Reading the interface between a minibinder and a PRC-barrel protein

The target is a PRC-barrel domain-containing protein from an Acidimicrobiia bacterium.

Target sequence: MTEEMNRWLDRRALDNRGTLLGVVVDIYADVVSRRPEWLAISTGFFGTRVAVVPVRAASLLGDDVVIAHDRETITSAPMVDVLVAVDPRQQQLLLDHYACPTTAKADLLSLKEVQK

Starting minibinder sequence: QLALVVAIYLEVFEELRAIVESFPDPEARREQLRELEKAKEAILNFDVSDLPEELREAVENGDEAEIRRLLEEQGREAIAEFRERFRRAGLLR

Computed backbone of the complex, before any changes:
Amino acid sequence: MTEEMNRWLDRRALDNRGTLLGVVVDIYADVVSRRPEWLAISTGFFGTRVAVVPVRAASLLGDDVVIAHDRETITSAPMVDVLVAVDPRQQQLLLDHYACPTTAKADLLSLKEVQK
Amino acid sequence: QLALVVAIYLEVFEELRAIVESFPDPEARREQLRELEKAKEAILNFDVSDLPEELREAVENGDEAEIRRLLEEQGREAIAEFRERFRRAGLLR
Repeated sequence: MTEEMNRWLDRRALDNRGTLLGVVVDIYADVVSRRPEWLAISTGFFGTRVAVVPVRAASLLGDDVVIAHDRETITSAPMVDVLVAVDPRQQQLLLDHYACPTTAKADLLSLKEVQK
Repeated sequence: QLALVVAIYLEVFEELRAIVESFPDPEARREQLRELEKAKEAILNFDVSDLPEELREAVENGDEAEIRRLLEEQGREAIAEFRERFRRAGLLR
């Protein structure tokens, strides 16, 4: 179990108003540095959808993760239906959605899948 | 009222569990059951303020018909989306 998985995985995730989003279910990280870039959160009335948020928008509040975006922004993010990797095209859609100035350059890997 | 909300949530989670239980891959089944149980626990430990706005208003107004309408509609959508998500991932036929 990596330090980053302990930090984020399986925690309740809240939006910027403290409203429950769901649970952090995965982390997407740079292949080389293993630096986390995105969190995957189960969302929706029943936790059946997956929303992806930037790690830089995430902070800890006790045992919970707080995301510096509102629920509507998070749940309207582009759907990324990947189990292993997030390619640069998918990343660019997410970066544009969250108005991040960075350009996607390389694949990101699921930390849960790498641990297997 | 909150008791009605909990009852419908539990019913929908049983449907979702049945979908995961049907996965042919035992490792995927175990992993997704664990995730489902964690989501269920997080959601059922809710405060009224955690409810989506329309549902919260229906609960505050004591409007049982609206509570039922919202949750049954959302439940059907959730079940369908859950099946489609795992079909795309190759975990379900």

All structures and outcomes here are computed predictions, not measurements.

The first round swapped binder Leu71 to Pro in helix 4, where the leucine had rested against the target's loop residue Phe45. Introduced into this binder, the swap was a major setback for predicted binding. The complex could no longer be modelled with confidence. Proline lacks the amide hydrogen a helix needs, so it probably disturbed helix 4 as well as removing the leucine contact.

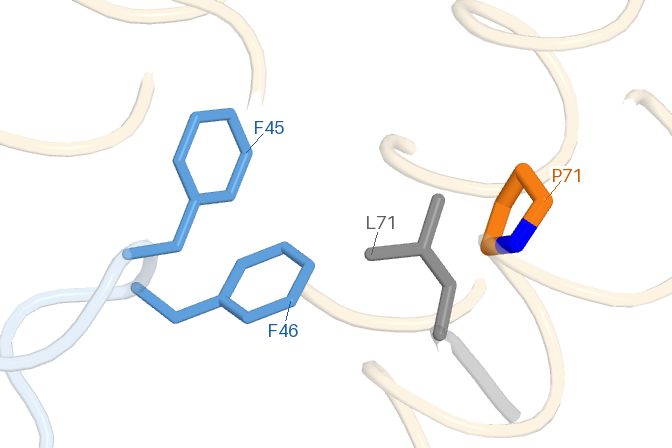
Binder Leu71 to Pro near target Phe45 and Phe46, with the old side chain gray, the new one orange and target residues blue. These views use one predicted model apiece and draw its polar contacts as dashes; a bond that most other predictions lack is treated as absent in the text.

The next round changed the same leucine beside target Phe45, this time Leu71 to Val. On this prediction, binding would be much weaker, and again no reliable pose emerged. Valine is hydrophobic, but shorter and less comfortable in a helix. Both swaps suggested that the position needs leucine's reach and helical preference.

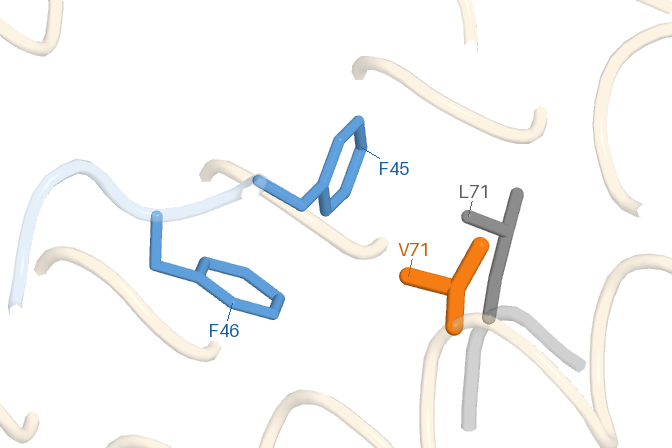
Binder Leu71 to Val, shown with target Phe45 and Phe46.

In helix 2, binder Ala42, which lay against target Arg12, was swapped to Tyr. With tyrosine in place, the target was predicted to be engaged less well than by the parent sequence. The ring found no lasting partner. Binder Phe13 left target Phe46, while the binder's own Phe46 met target Leu20, suggesting that the binder had shifted to accommodate the bulk.

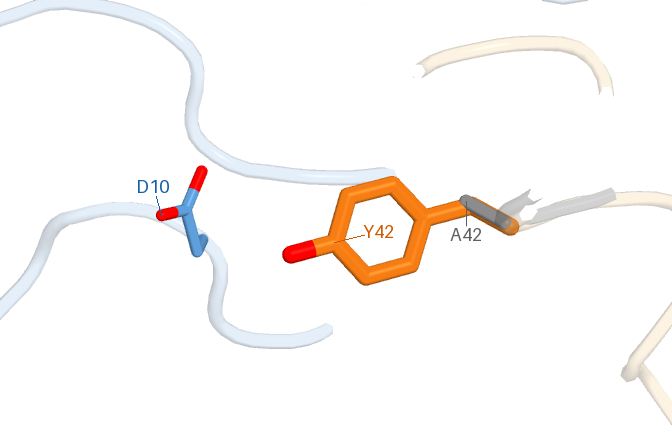
Binder Ala42 to Tyr with target Asp10, the old binder overlaid on the new pose.

Binder Glu81 to Gln then altered a helix 4 residue that had formed a salt bridge with target Arg49. The modelled complex was likely looser than with the parent sequence. Glutamine hydrogen bonded to target Thr48 instead, while binder Arg85 lost its bond to that residue's backbone and binder Phe13 left target Phe46. A neutral amide was apparently a poor substitute for the charge pair.

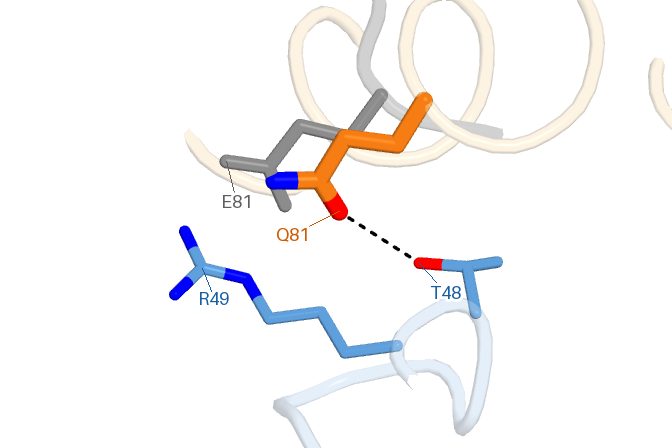
Binder Glu81 to Gln beside target Thr48 and Arg49.

One helical turn along came binder Arg85 to Glu, replacing the side chain that hydrogen bonded to the backbone of target Thr48. When this swap was introduced, predicted binding was greatly weakened, leaving no dependable pose. Glutamate cannot donate that bond, and its negative charge may also have been unwelcome near target Asp81.

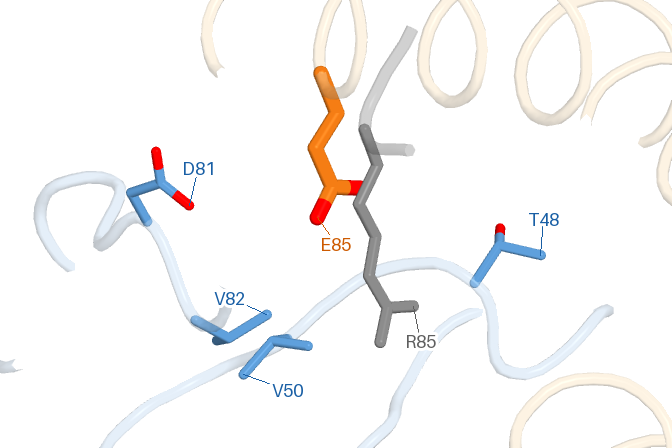
Binder Arg85 to Glu among target Thr48, Val50, Asp81 and Val82.

Back in helix 2, binder Lys38 to Ile replaced a residue that both lay against target Asp10 and formed a salt bridge with it. Predicted affinity increased, and the variant became the parent sequence. Isoleucine kept the contact with Asp10 and added target Val23, while binder Asp50 gained a hydrogen bond to the backbone of target Leu20. Covering a hydrophobic strand residue was probably worth more than the lysine's charge pair.

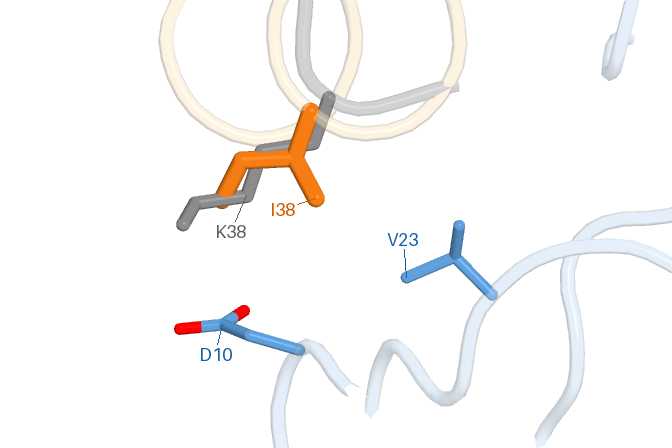
Binder Lys38 to Ile next to target Asp10 and Val23.

The following round tried binder Arg34 to Val, also in helix 2. The arginine paired with target Asp10 but sat near the like charge of target Lys112. The swap was a setback for predicted binding. Valine made no consistent contact, binder Glu31 traded target Lys112 for Lys116, and binder Ile43 came off target Phe46. With Lys38 already gone, the remaining salt bridge to Asp10 presumably mattered more than relieving the repulsion.

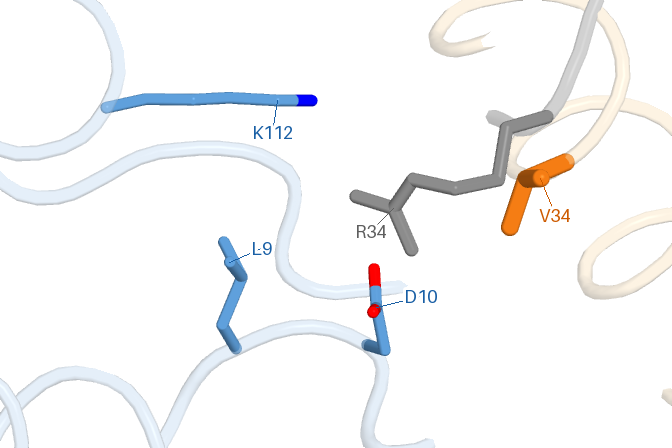
Binder Arg34 to Val with target Leu9, Asp10 and Lys112.

Next was binder Ala39 to Phe, at a helix 2 position that only grazed target Val23 and Ser42. On this prediction, binding would be stronger, and the swap was carried forward. The ring lay against target Gly22, Val23, Ser42, Phe45, Phe46 and Gly47. It seemed to fill a hollow between the strands and the aromatic loop, where glycines let a flat side chain approach closely. Binder Ile43 gave up target Phe46, but binder Phe86 gained target Leu83.

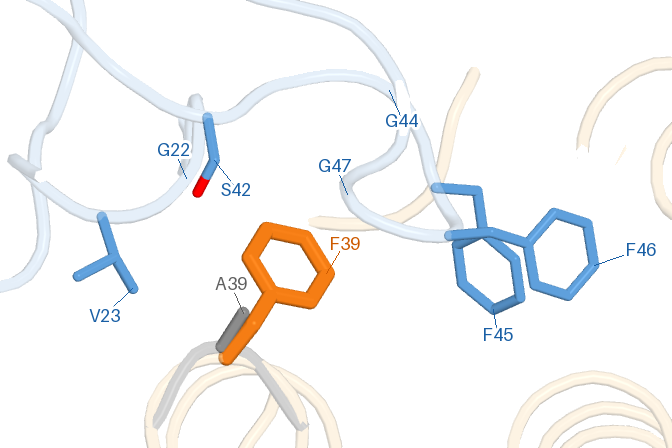
Binder Ala39 to Phe amid target Gly22, Val23, Ser42 and the loop from Gly44 to Gly47.

In the loop after helix 2, binder Asp50 was swapped to Glu. The aspartate had touched target Leu20 and hydrogen bonded through its backbone to target Arg71. With glutamate in place, the target was engaged better in the model, and this variant took over as parent sequence. Glu50 formed a salt bridge with target Arg12 and a main-chain hydrogen bond with Leu20, and binder Pro52 settled against target Thr19 and Arg71. The extra methylene probably brought the charge within reach of Arg12, outweighing some lost packing on target Lys112 and Lys116.

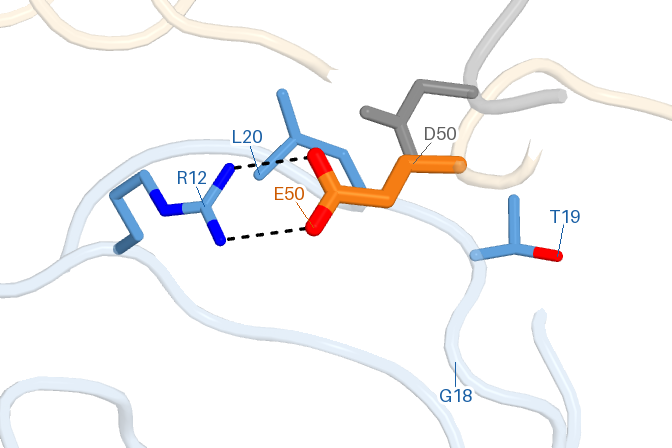
Binder Asp50 to Glu alongside target Arg12, Gly18, Thr19 and Leu20.

Binder Ile38 to Lys then put the original residue back where isoleucine had been touching target Asp10 and Val23. The predicted complex was likely looser than with the parent sequence. Lysine regained its salt bridge to Asp10 but lost Val23, and binder Arg34 no longer paired with Asp10. The two basic residues seemed to compete for one carboxylate, whereas isoleucine left it to the arginine and covered the valine.

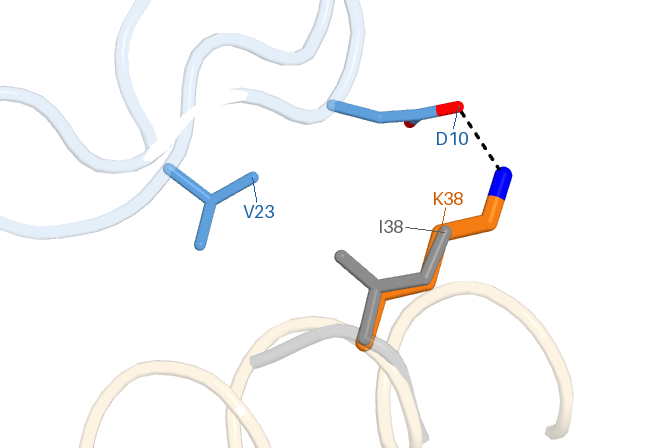
Binder Ile38 to Lys, shown with target Asp10 and Val23.

Another round trimmed binder Ile43 to Val in helix 2, where the isoleucine now leaned on target Phe45. Modelled binding was left essentially unchanged, and the parent sequence was kept. Valine only brushed target Leu20 and Phe45, but binder Tyr9 bonded to the Phe45 backbone and binder Phe13 returned to target Phe46. Small adjustments around the loop apparently made up for the missing methyl group.

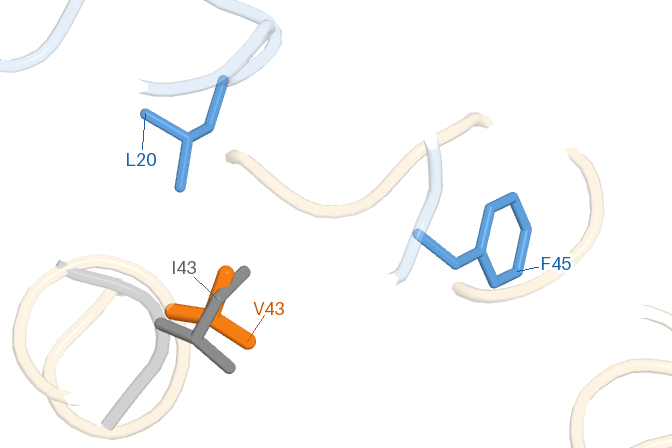
Binder Ile43 to Val near target Leu20 and Phe45.

Binder Gln74 to Glu changed a helix 4 residue that had only glancing contact with target Phe45 and Phe46. Predicted affinity was maintained, and the swap was not taken up. Glutamate hydrogen bonded to the Phe45 backbone, touched Phe46 and paired with target Arg49, as did binder Glu77. These additions did not explain the flat result, though the cost of stripping water from charged groups may have offset them.

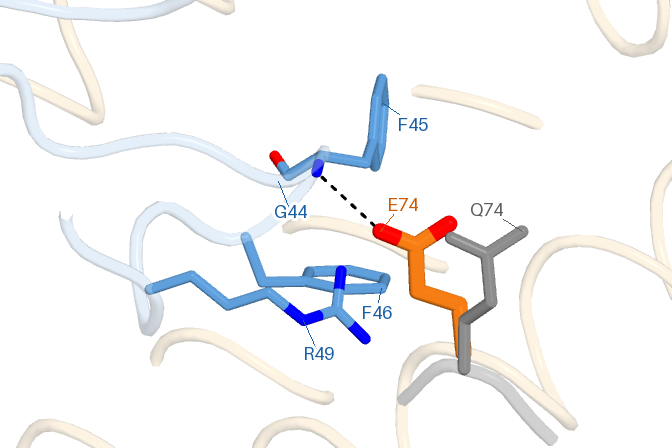
Binder Gln74 to Glu with target Gly44, Phe45, Phe46 and Arg49.

In helix 3, binder Glu53, which had no regular partner on the target, was swapped to Asp. This was a neutral change for predicted binding, so Glu53 stayed. Aspartate formed a salt bridge with target Arg17, but such a pair at the edge of an interface is probably too exposed to contribute much.

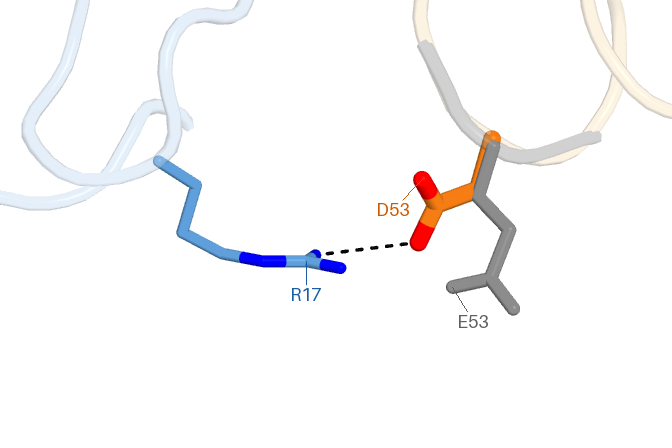
Binder Glu53 to Asp beside target Arg17.

Binder Ala42, still against target Arg12, was revisited with Ala42 to Met. On this prediction, binding would be far weaker. Methionine lay on target Leu20 and Leu21 instead, and binder Val5, Pro52 and Phe86 lost their respective contacts with target Phe45, Thr19 and Leu83. Such scattered losses suggested a displaced binder. As with tyrosine, the position seemed to lack room for a large side chain.

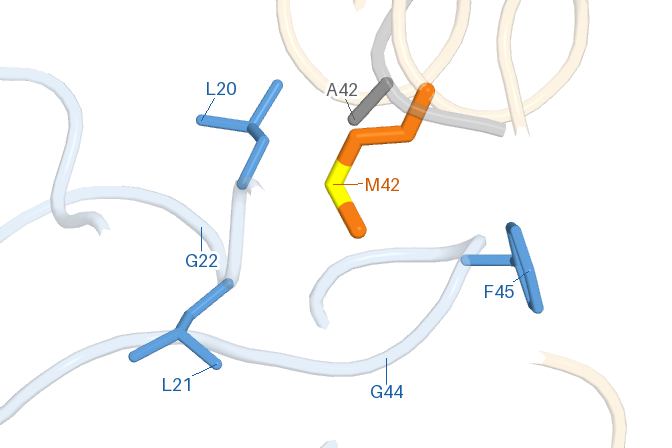
Binder Ala42 to Met with target Leu20, Leu21, Gly22, Gly44 and Phe45, the old binder overlaid on the new pose.

In helix 1, binder Tyr9 to Arg replaced a ring that lay against target Phe45 and Phe46. With arginine in place, the target was predicted to be engaged worse than by the parent sequence. Arginine still touched both rings and bonded to the Phe45 backbone. However, binder Phe39 and Ile43 lost Phe45, and binder Glu50 lost its salt bridge to target Arg12. Tyrosine probably held the loop in a position that better suited its neighbours.

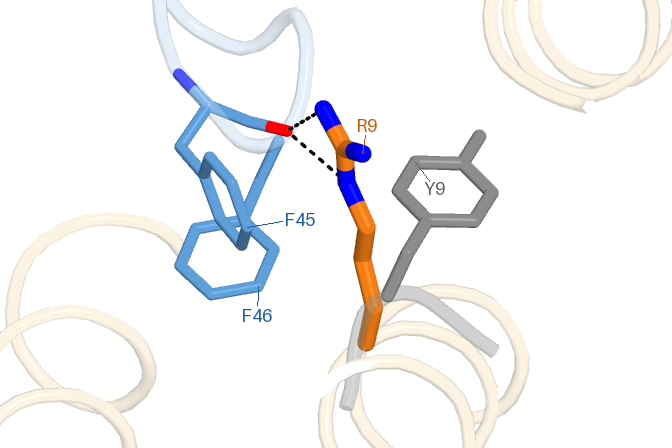
Binder Tyr9 to Arg next to target Phe45 and Phe46.

Binder Glu35 to Asp shortened a helix 2 side chain that rested on target Val25 and paired with target Lys112. The modelled complex was likely no different in strength, and the parent sequence stood. Aspartate kept the salt bridge but left Val25 and sat near the like charge of target Asp10. Contacts around target Phe45 and Phe46 were reshuffled, and retaining the charge pair may have been enough.

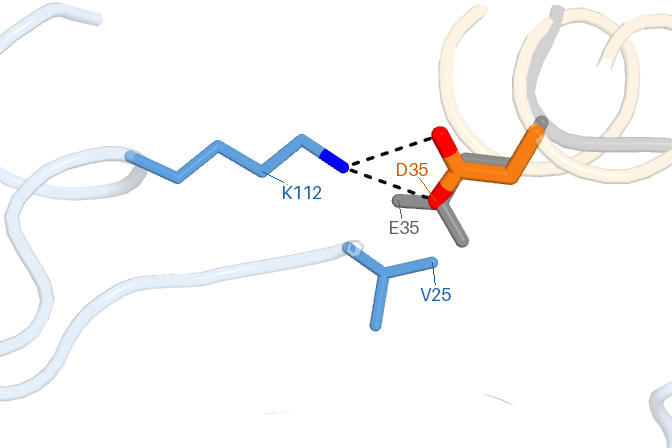
Binder Glu35 to Asp with target Val25 and Lys112.

Binder Glu81, the salt-bridge partner of target Arg49, was next swapped to Ile. When this was introduced into the parent sequence, predicted binding was weakened. Isoleucine lay against target Thr48 and Arg49, but could not complement the arginine's charge. Since glutamine had also fallen short, the negative charge was probably what mattered.

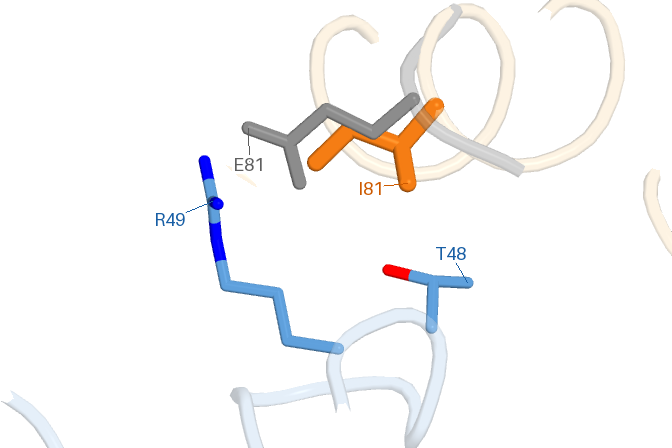
Binder Glu81 to Ile beside target Thr48 and Arg49.

A further round tried binder Arg85 to Leu, the arginine by now lying against target Leu83. Predicted affinity decreased sharply, and no trustworthy pose was found. Leucine might have seemed a natural partner for Leu83, so that contact alone did not explain the result. Like glutamate, it lacks arginine's length, positive charge and hydrogen-bond donors, any of which may have been needed.

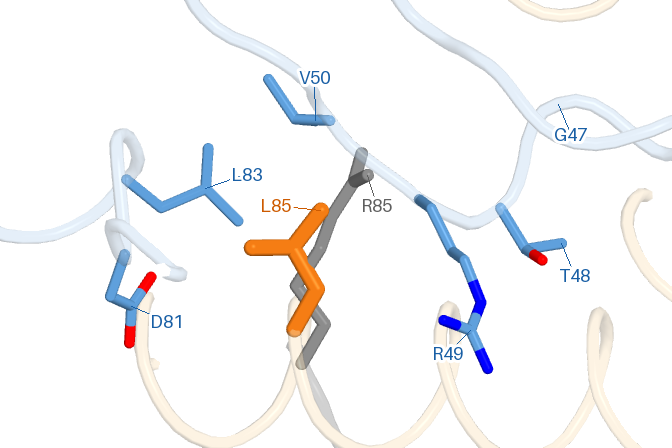
Binder Arg85 to Leu with target Gly47 to Val50, Asp81 and Leu83, the variant overlaid on the earlier design's pose.

The best design overall carried Lys38 to Ile, Ala39 to Phe and Asp50 to Glu. It was predicted to bind far better than the starting design, with a confidently modelled interface.

Final minibinder sequence: QLALVVAIYLEVFEELRAIVESFPDPEARREQLRELEIFKEAILNFDVSELPEELREAVENGDEAEIRRLLEEQGREAIAEFRERFRRAGLLR

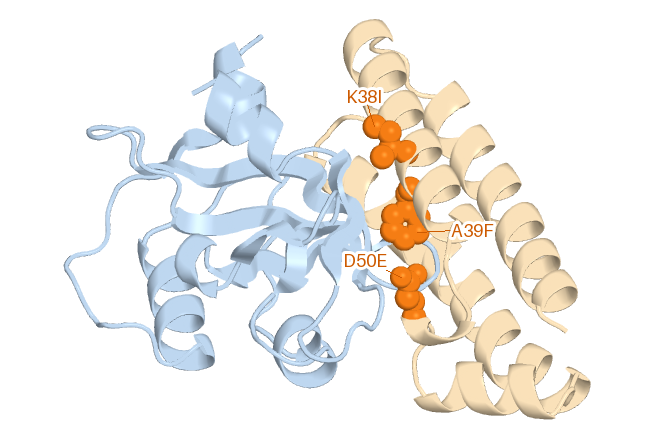
The whole final complex, with the target pale blue, the binder pale orange and the side chains that differ from the start as orange spheres.

For this target, the predictions favor a hydrophobic enclosure around its Phe45 and Phe46 loop, built on binder Tyr9, Leu71 and an aromatic ring at position 39, with a hydrophobic side chain at 38 covering target Val23. Around that core they favor charges placed to reach their partners: binder Arg34 for target Asp10, Glu50 for target Arg12 and Glu81 for target Arg49. Binder position 42 should stay small, and 85 should stay arginine. Shorter side chains were tolerated at 35 and 43, while extra salt bridges from 53 and 74 brought no predicted gain. The changes to avoid are bulk at binder position 42, proline or valine at 71, a basic residue at 9 or 38, and loss of the charges at 34, 81 or 85.